This target is a small bacterial HMA domain, 67 residues long. Domains of this family typically carry metal ions, using a pair of cysteines like those in this one's GMSCGHC stretch.
Target sequence: MSIKIKVNGMSCGHCKDRVEKGLAQLSGVKAVRVDLKAGTAEVEGDVTDDTLRTAIDDLGYTYGGHV

The site is one face of the domain, where a helix (K16, D17, E20, K21, A24) lies beside strands (A31 to D35, E42 to E44). Acids and bases are interleaved here, with small patches of greasier surface between them. The binder is a nanobody, which reaches the target through two of its loops, CDR1 and CDR3. Residues are numbered sequentially along each chain. The structures and every effect on binding described here come from a prediction model; none was measured in a laboratory. "The reference" means the best design so far, beginning with the starting binder.
Starting binder: EVQLLESGGGLVQAGDSLRLSCAASGRTDSIKAMGWFRQAPGKEREFVAAITASDGSTYYADSVKGRFTISRDNAKNTVYLQMNSLKPEDTAIYYCAADVFKRVEPDFSVSAYQYWGQGTQVTVSS

Co-folded model of the target and the binder:
């Protein structure tokens, strides 16, 4: 299953790696791709919306919902 | 967007060597792994070799292990497939592929790769 979410606040050069690494550690996640230009993260695996929102908030960014 | 262009294919004799190249362009900083696949007449596309961008780890299909070597240059925008001791059963269209996802575990399936080249023909005669 694949989910694409908006992630606001990714303004630094290391933001892509931080979000990809942080989301890849979540239980049920198999793969992650962040697109800095679009401000999105695409997540493959079995993971809930609430889990993604919490992880994004914990990383210091703003969860912008499903795209 | 990532564009891939293969080169180096041709007609050779059994036992010969060939070196394939794959040049990547576009958003190449997004590439997490590059690989080679091949499709023989009447068969499905199959995994040959892959190399990761992060640490340069290499992976090979059992059928080519010890004969083929995947590598990349220092710029990391070009990967190579050195094919030694070629056999007629290596005859196929060889495709370069790129995976832009950070993966928890390696994935060598065709569906794990989002970008593909047009392919280059390798023909090995007996």
């Amino acid at each position: 299953m694949s989910i694409k979410i908006k992630v606001n606040g990714m303004s630094c050069g290391h933001c892509k790696d931080r979000v990809e690494k942080g989301l890849a550690q979540l239980s049920g996640v198999k793969a992650v791709r962040v697109d800095l230009k679009a401000g999105t993260a695409e997540v493959e695996g079995d993971v809930t919306d609430d889990t993604l929102r919490t992880a994004i908030d914990d990383l210091g960014y703003t969860y912008g919902g499903h795209v | 967007e990532v564009q891939l262009l293969e080169s180096g294919g041709g007609l050779v004799q059994a036992g010969d060597s060939l070196r394939l190249s794959c040049a990547a362009s576009g958003r190449t900083d997004s590439i997490k792994a590059m690989g080679w696949f091949r499709q023989a007449p009447g068969k499905e596309r199959e995994f040959v070799a892959a190399i990761t961008a992060s640490d340069g780890s290499t992976y090979y299909a059992d059928s080519v292990k010890g004969r083929f070597t995947i590598s990349r240059d220092n710029a990391k925008n070009t990967v190579y497939l050195q094919m030694n001791s070629l056999k007629p059963e290596d005859t196929a269209i060889y495709y370069c592929a790129a995976d832009v996802f950070k993966r928890v575990e390696p994935d060598f399936s065709v569906s794990a790769y989002q970008y593909w080249g047009q392919g280059t023909q390798v023909t090995v005669s007996s």

Q: The binder's K32, in CDR1, forms a salt bridge with the target's E20. Is the K32→E variant predicted to bind the target more tightly than the reference does?

A: No, just as tightly, by prediction, so the reference stays. E32 now sits near E20 with the same charge, and neighbouring K102 loses its contacts with the target's K21 and A24. Losing the salt bridge looks costly on paper, yet the prediction stays flat, which suggests that this pair contributes little.

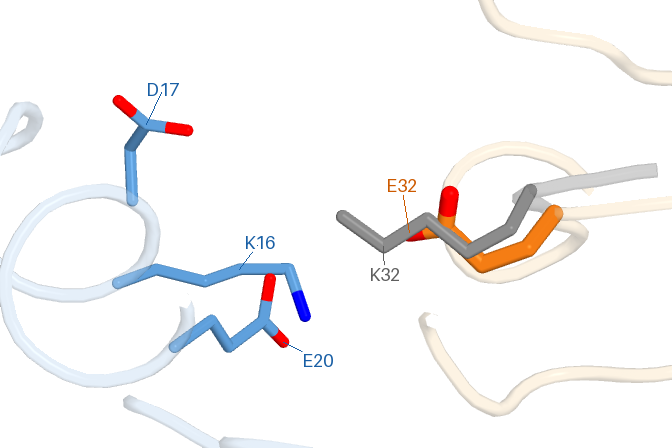
K32→E in close-up, with the target's K16, D17 and E20; the old side chain is gray, the new one orange and the target's residues blue. In every panel, a dashed line is a polar contact in that particular model; a bond that most other predictions lack is treated as absent in the text.

Q: F101, in CDR3, lies against the target's A31, V32, R33, E42 and E44. Is the F101→W variant predicted to bind better or worse than the reference?

A: Better than the reference, the model predicts, and W101 is carried forward. The tryptophan covers A31, V32, R33 and E42, though its contact with E44 is no longer listed. The gain isn't in the number of neighbours; a larger aromatic surface may simply suit this patch.

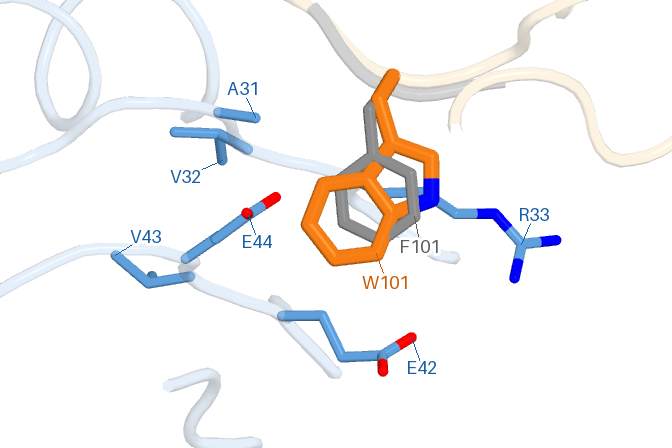
F101→W in close-up, with the target's A31, V32, R33, E42, V43 and E44.

Q: Take four changes at once: K32→Y, R103→L, V104→S and Y115→K. K32 pairs with the target's E20. R103 touches A31 and pairs with E44. V104 touches A24 and K30 and has a backbone hydrogen bond with K30. Y115 has no steady contact. Are these changes predicted to cost us anything in binding?

A: Yes, a large loss is predicted, and the reference stands. The model no longer places this binder with confidence, so there are no new contacts to trust. Two charged partners and a greasy contact are removed together, which may be too much, but the set can't say which change matters most.

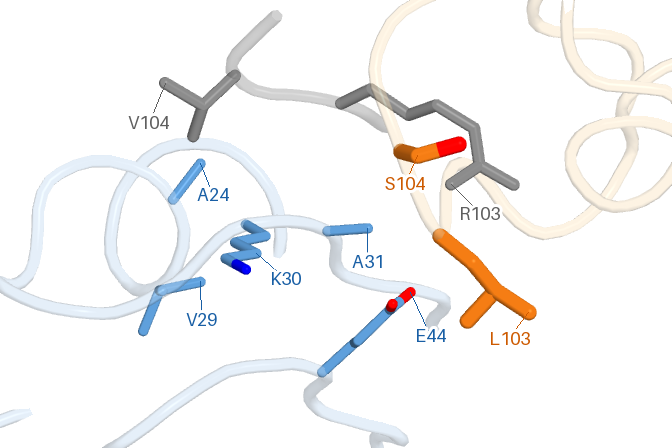
R103→L and V104→S, laid onto the earlier design's pose, with the target's A24, V29, K30, A31 and E44.

Q: K102, in CDR3, runs along the target's helix at E20, K21 and A24, and its backbone hydrogen-bonds with V32. Does K102→W confer improved recognition in the model?

A: No; predicted recognition is unaffected, and the reference is kept. W102 holds on to A24 and the backbone bond to V32 but drops E20 and K21. Since that backbone bond doesn't depend on the side chain, its survival may help explain why such a drastic swap is tolerated.

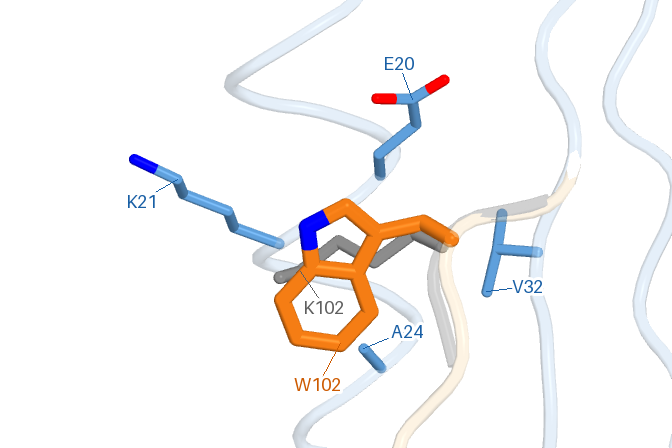
K102→W in close-up, with the target's E20, K21, A24 and V32.

Q: Suppose the reference acquires R27→G, V100→S, R103→H and E105→I. V100 touches the target's R33, R103 touches A31 and pairs with E44, E105 only brushes K30, and R27 has no steady contact. Which direction would predicted binding move?

A: Downward, most likely, and by a lot, so none of these is kept. S100 gains a hydrogen bond to R33, but H103 keeps only A31 and loses the salt bridge with E44. That lost charge pairing is a plausible culprit, though four changes arrived together.

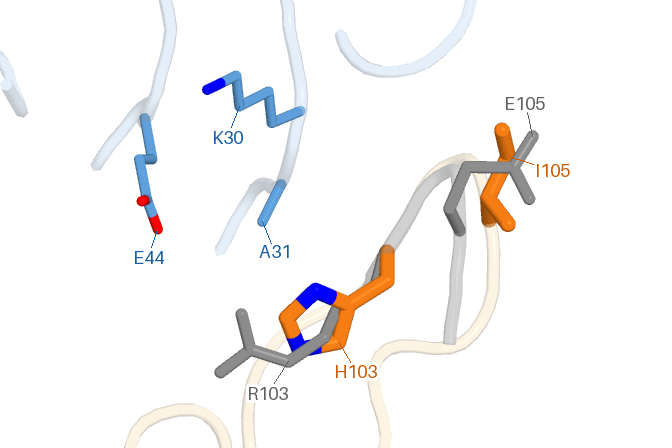
R103→H and E105→I in close-up, with the target's K30, A31 and E44.

Q: Quick one: are R27→I, W101→E, K102→F and R103→E together predicted to make the binder bind better? W101 covers the target's A31, V32, R33 and E42; K102 lies along the helix; R103 pairs with E44; R27 touches nothing steadily.

A: No, it binds far worse in the prediction, and the reference is unchanged. The model finds no pose it trusts. Two new acids would face a region holding E42 and E44, so repulsion is a fair guess, but the blame can't be divided from this set alone.

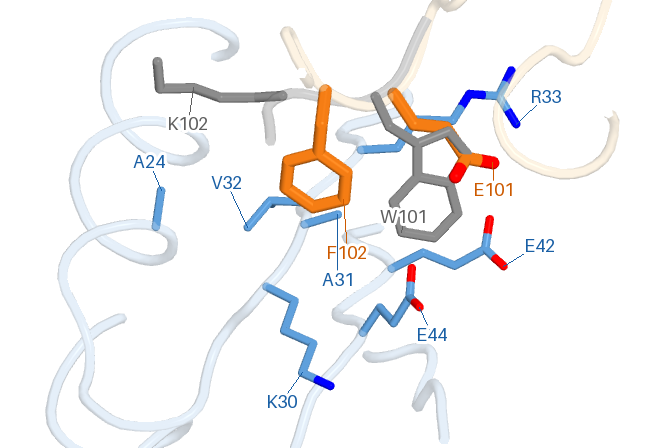
W101→E and K102→F, laid onto the earlier design's pose, with the target's A24, K30, A31, V32, R33, E42 and E44.

Q: Now R103→E by itself, at the residue that touches the target's A31 and pairs with E44. Is this variant predicted to bind more tightly than the reference?

A: No, far less tightly, according to the model, and R103 stays. This single change is enough to leave the binder without a reliable pose. Reversing the charge turns an attraction to E44 into a likely repulsion.

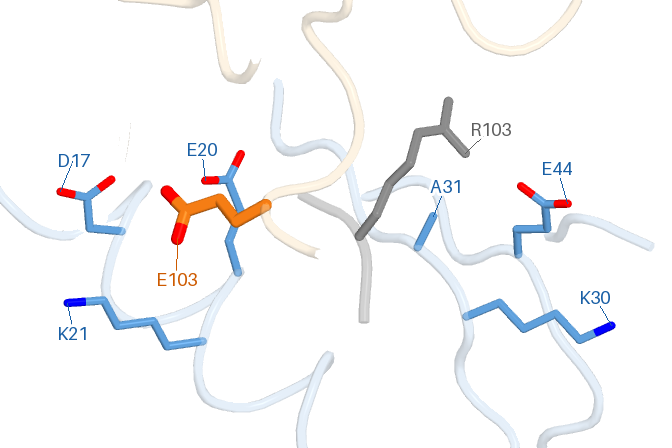
R103→E, laid onto the earlier design's pose, with the target's D17, E20, K21, K30, A31 and E44.

Q: V100, in CDR3, is a small greasy residue resting on the target's R33. Is the V100→W variant predicted to bind better or worse than the reference?

A: Worse than the reference, the prediction says, so V100 remains. W100 still touches R33, while the binder's K32 ends up near the target's K16, like charge beside like. The extra bulk may crowd this spot, unlike at neighbouring position 101.

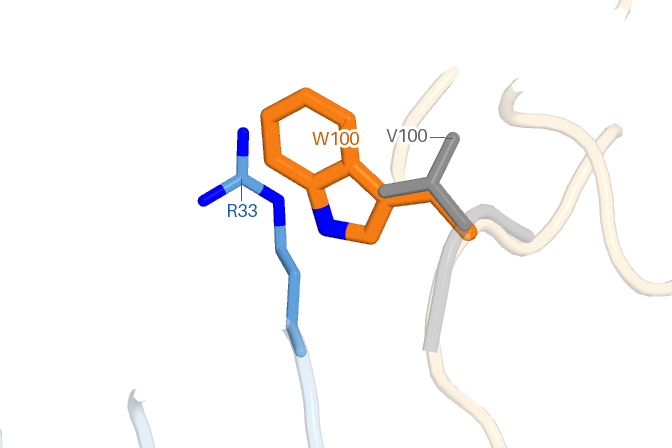
V100→W in close-up, with the target's R33.

Q: W101 spreads over the target's A31, V32, R33 and E42. Is W101→Q predicted to cost us anything in binding?

A: Yes, much of the predicted binding is lost, and W101 is retained. The model can't settle on a pose. Glutamine is polar and has no aromatic ring, so it probably can't replace the broad surface that tryptophan gives this patch.

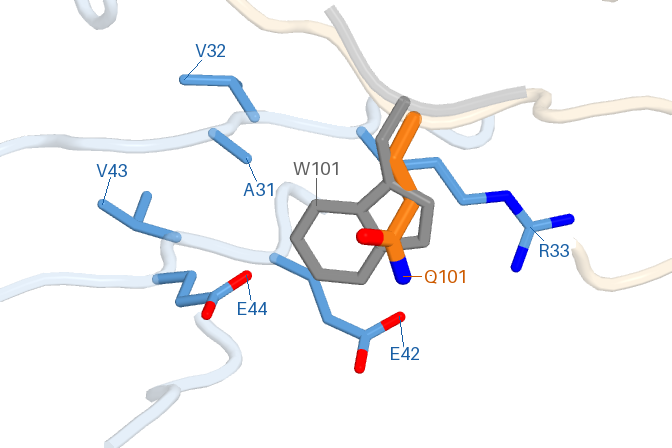
W101→Q, laid onto the earlier design's pose, with the target's A31, V32, R33, E42, V43 and E44.

Q: Another set of four: K32→E, V100→T, K102→R and D107→N. K32 pairs with the target's E20, V100 rests on R33, K102 touches E20, K21 and A24, and D107 has no steady contact. Does the set confer improved recognition in the model?

A: Yes, predicted recognition improves, and all four changes join W101 in the new reference. E32 pairs with K16, T100 hydrogen-bonds to R33, and R102 forms salt bridges with D17 and E20 while keeping its backbone bond to V32. The added polar and charged pairings may account for the gain, but the set doesn't reveal how it is shared. K32→E alone was neutral earlier.

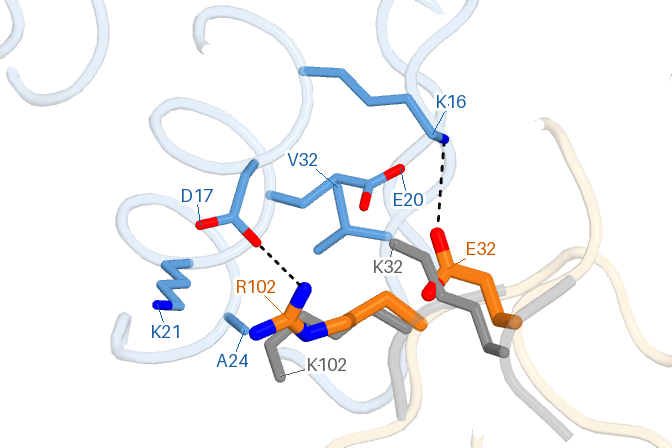
K32→E and K102→R in close-up, with the target's K16, D17, E20, K21, A24 and V32.

Q: S30, in CDR1, has no steady contact with the target. If the reference acquires S30→M, which direction would predicted binding move?

A: Upward, most likely, and M30 is carried forward. The longer side chain reaches the target's R33 and D35, and the binder's R27 now touches K37. Methionine probably adds greasy contact where serine was too short to reach.

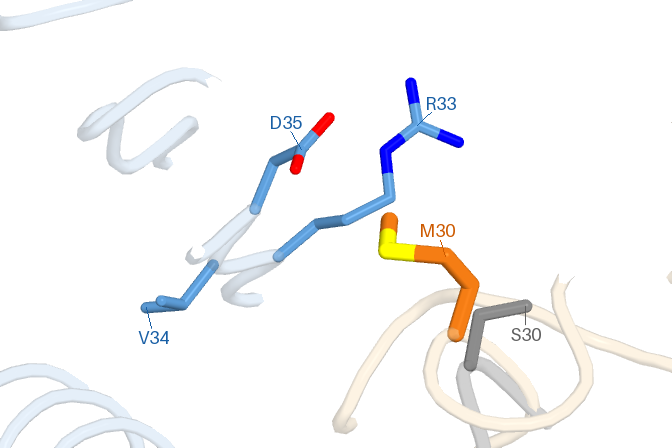
S30→M in close-up, with the target's R33, V34 and D35.

Q: Quick one: W101 now covers the target's A31, V32, R33, E42 and E44. Is W101→R predicted to make the binder bind better?

A: No, it binds far worse by prediction, and W101 stays. No trustworthy pose emerges, even though two acids lie nearby. Arginine would also face the target's R33, and it lacks the aromatic surface that tryptophan offers.

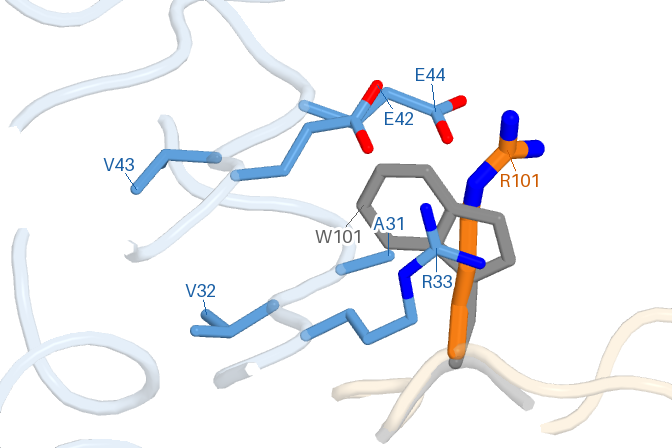
W101→R in close-up, with the target's A31, V32, R33, E42, V43 and E44.

Q: R27 pairs with the target's D35 and touches K37, D29 brushes K16, E32 pairs with K16, and T100 hydrogen-bonds to R33. Is a variant with R27→K, D29→Y, E32→L and T100→V predicted to bind more tightly?

A: No, far less tightly, the model expects, and the reference holds. K27 and Y29 make no steady contact, L32 only grazes E20, and V100 rests on R33. M30 also loses both its partners. Several polar pairings vanish at once, so no single change can be blamed.

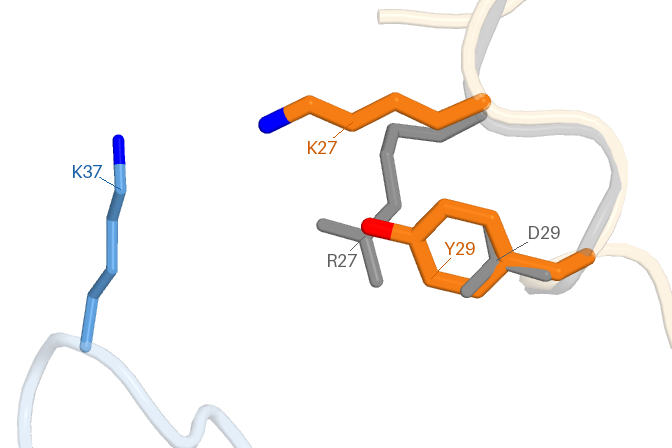
R27→K and D29→Y, with the old binder laid onto the new pose and the target's K37 shown.

Q: R102 pairs with the target's D17 and E20, and its backbone bonds with V32. Is the R102→H variant predicted to bind better or worse than the reference?

A: Neither; about the same, as predicted, so R102 stays in the reference. H102 touches E20 and keeps the backbone bond, but both salt bridges are gone. As with tryptophan here earlier, the side chain seems to matter less than its contacts suggest.

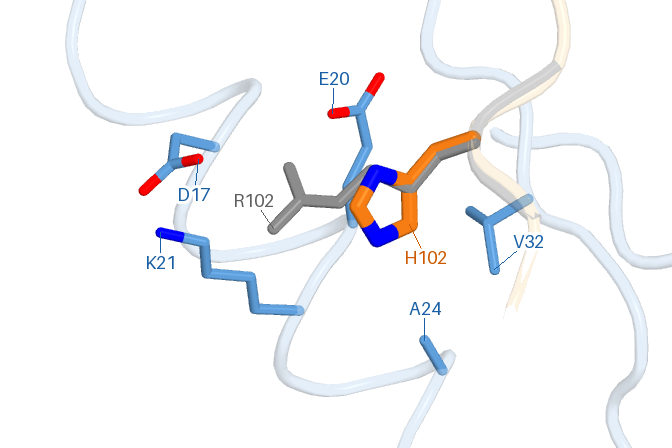
R102→H in close-up, with the target's D17, E20, K21, A24 and V32.

Q: D29, in CDR1, only brushes the target's K16. Is D29→Q predicted to cost us anything in binding?

A: Yes, some binding is lost in the prediction, and D29 is kept. Q29 brushes K16 just as lightly, but R27 loses K37 and M30 loses R33 and D35. The change may act through its neighbours in the loop; its own contacts don't explain the drop.

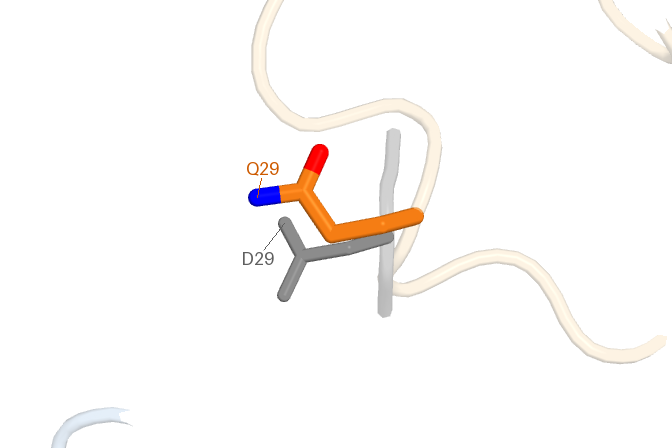
D29→Q in close-up, with no target residue near enough to be drawn.

Q: R27 pairs with the target's D35 and touches K37. Does R27→K, which preserves the positive charge, confer improved recognition in the model?

A: No, predicted recognition worsens, and R27 stays. K27 makes no steady contact, and M30 again loses R33 and D35. Charge alone evidently isn't enough in the model; lysine's different size and shape may not serve here.

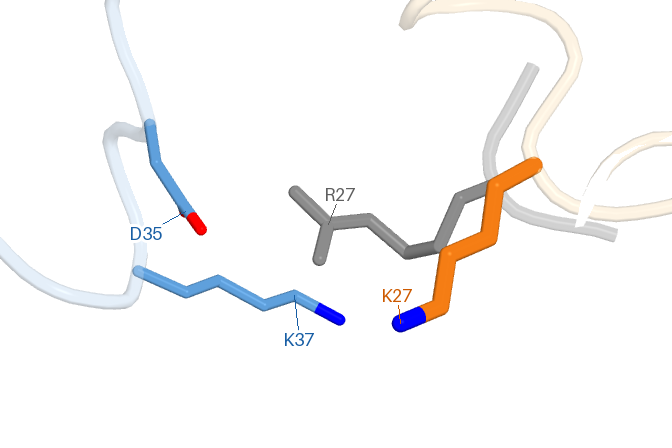
R27→K in close-up, with the target's D35 and K37.

Q: Suppose the reference acquires E32→L, R102→N, V104→Q and E105→K. E32 pairs with the target's K16, R102 with D17 and E20, V104 touches A24 and K30 and has a backbone bond with K30, and E105 has no steady contact. Which direction would predicted binding move?

A: Downward, most likely, and steeply, so the reference survives. The model offers no dependable pose. Charged pairings and V104's greasy contact are disturbed together, and the set can't separate them.

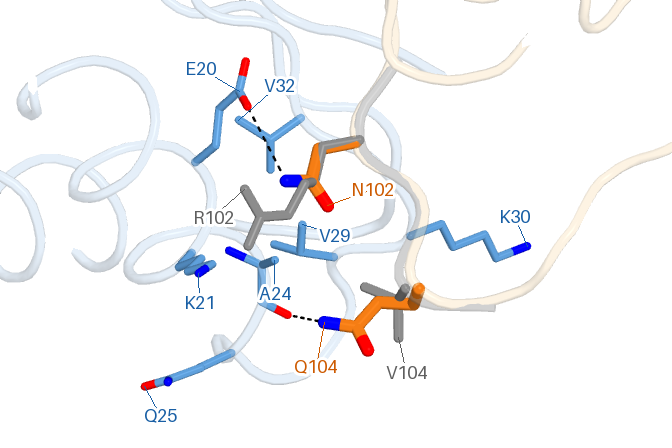
R102→N and V104→Q in close-up, with the target's E20, K21, A24, Q25, V29, K30 and V32.

Q: Quick one: is W101→F, a return to the starting residue, predicted to make the binder bind better?

A: No, it binds worse by prediction, and W101 stays. F101 touches the same five target residues as W101 did, and R103 even gains a salt bridge with E44. The contacts don't explain the drop, though it agrees with the earlier predicted gain from F101→W.

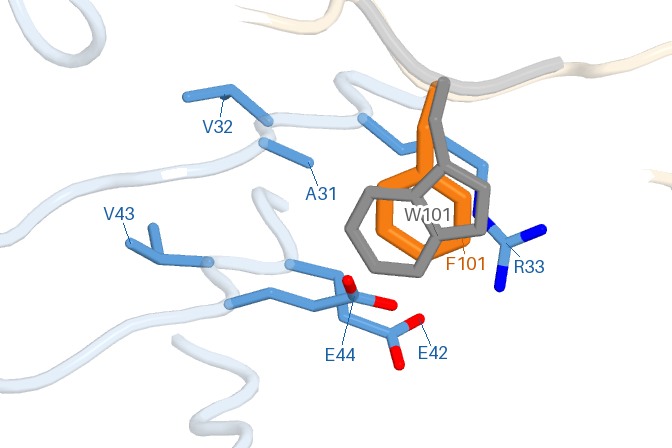
W101→F in close-up, with the target's A31, V32, R33, E42, V43 and E44.

The best design overall is therefore the reference that gained S30→M, carrying six changes from the start: S30→M, K32→E, V100→T, F101→W, K102→R and D107→N. Its predicted binding is far better than the starting binder's.
Final binder: EVQLLESGGGLVQAGDSLRLSCAASGRTDMIEAMGWFRQAPGKEREFVAAITASDGSTYYADSVKGRFTISRDNAKNTVYLQMNSLKPEDTAIYYCAADTWRRVEPNFSVSAYQYWGQGTQVTVSS

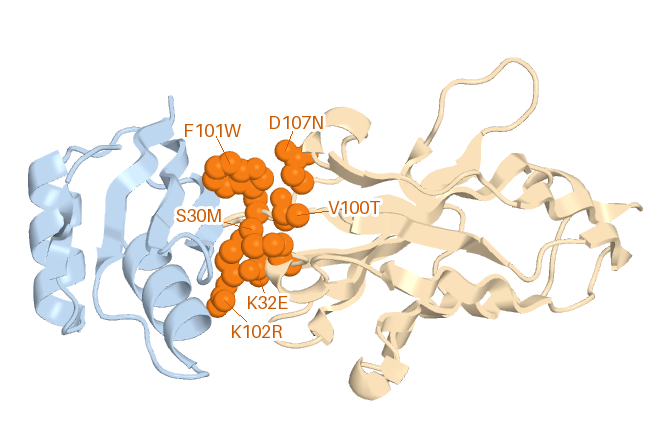
The whole final complex, with the target pale blue, the binder pale orange, and the side chains that differ from the start as orange spheres.

What does this target want from a binder? Above all, the predictions favor a large aromatic at the binder's position 101, lying over the target's A31, V32, R33 and E42. Tryptophan is predicted to beat phenylalanine, while glutamine and arginine fare far worse there. Position 103 seems to want arginine: glutamate alone is predicted to be ruinous near the target's E44, and the sets that introduced leucine or histidine also fared badly, though they changed other residues too.

In CDR1, methionine at 30 and arginine at 27 seem to work together around the target's R33, D35 and K37. Lysine is a poor stand-in at 27, and D29 is best left alone despite its faint contact. Position 100 favors something small over tryptophan; threonine came in with a winning set, so its own share is unknown. V104 was disturbed only in failing sets, which makes keeping it prudent rather than proven.

Positions 32 and 102 are more forgiving. Lysine and glutamate came out even at 32 when swapped alone, and 102 accepted tryptophan or histidine without a predicted loss, with its backbone bond to the target's V32 intact each time. What the predictions advise avoiding, then, is acid facing the target's E44, a polar or charged side chain in place of the aromatic at 101, and extra bulk at 100.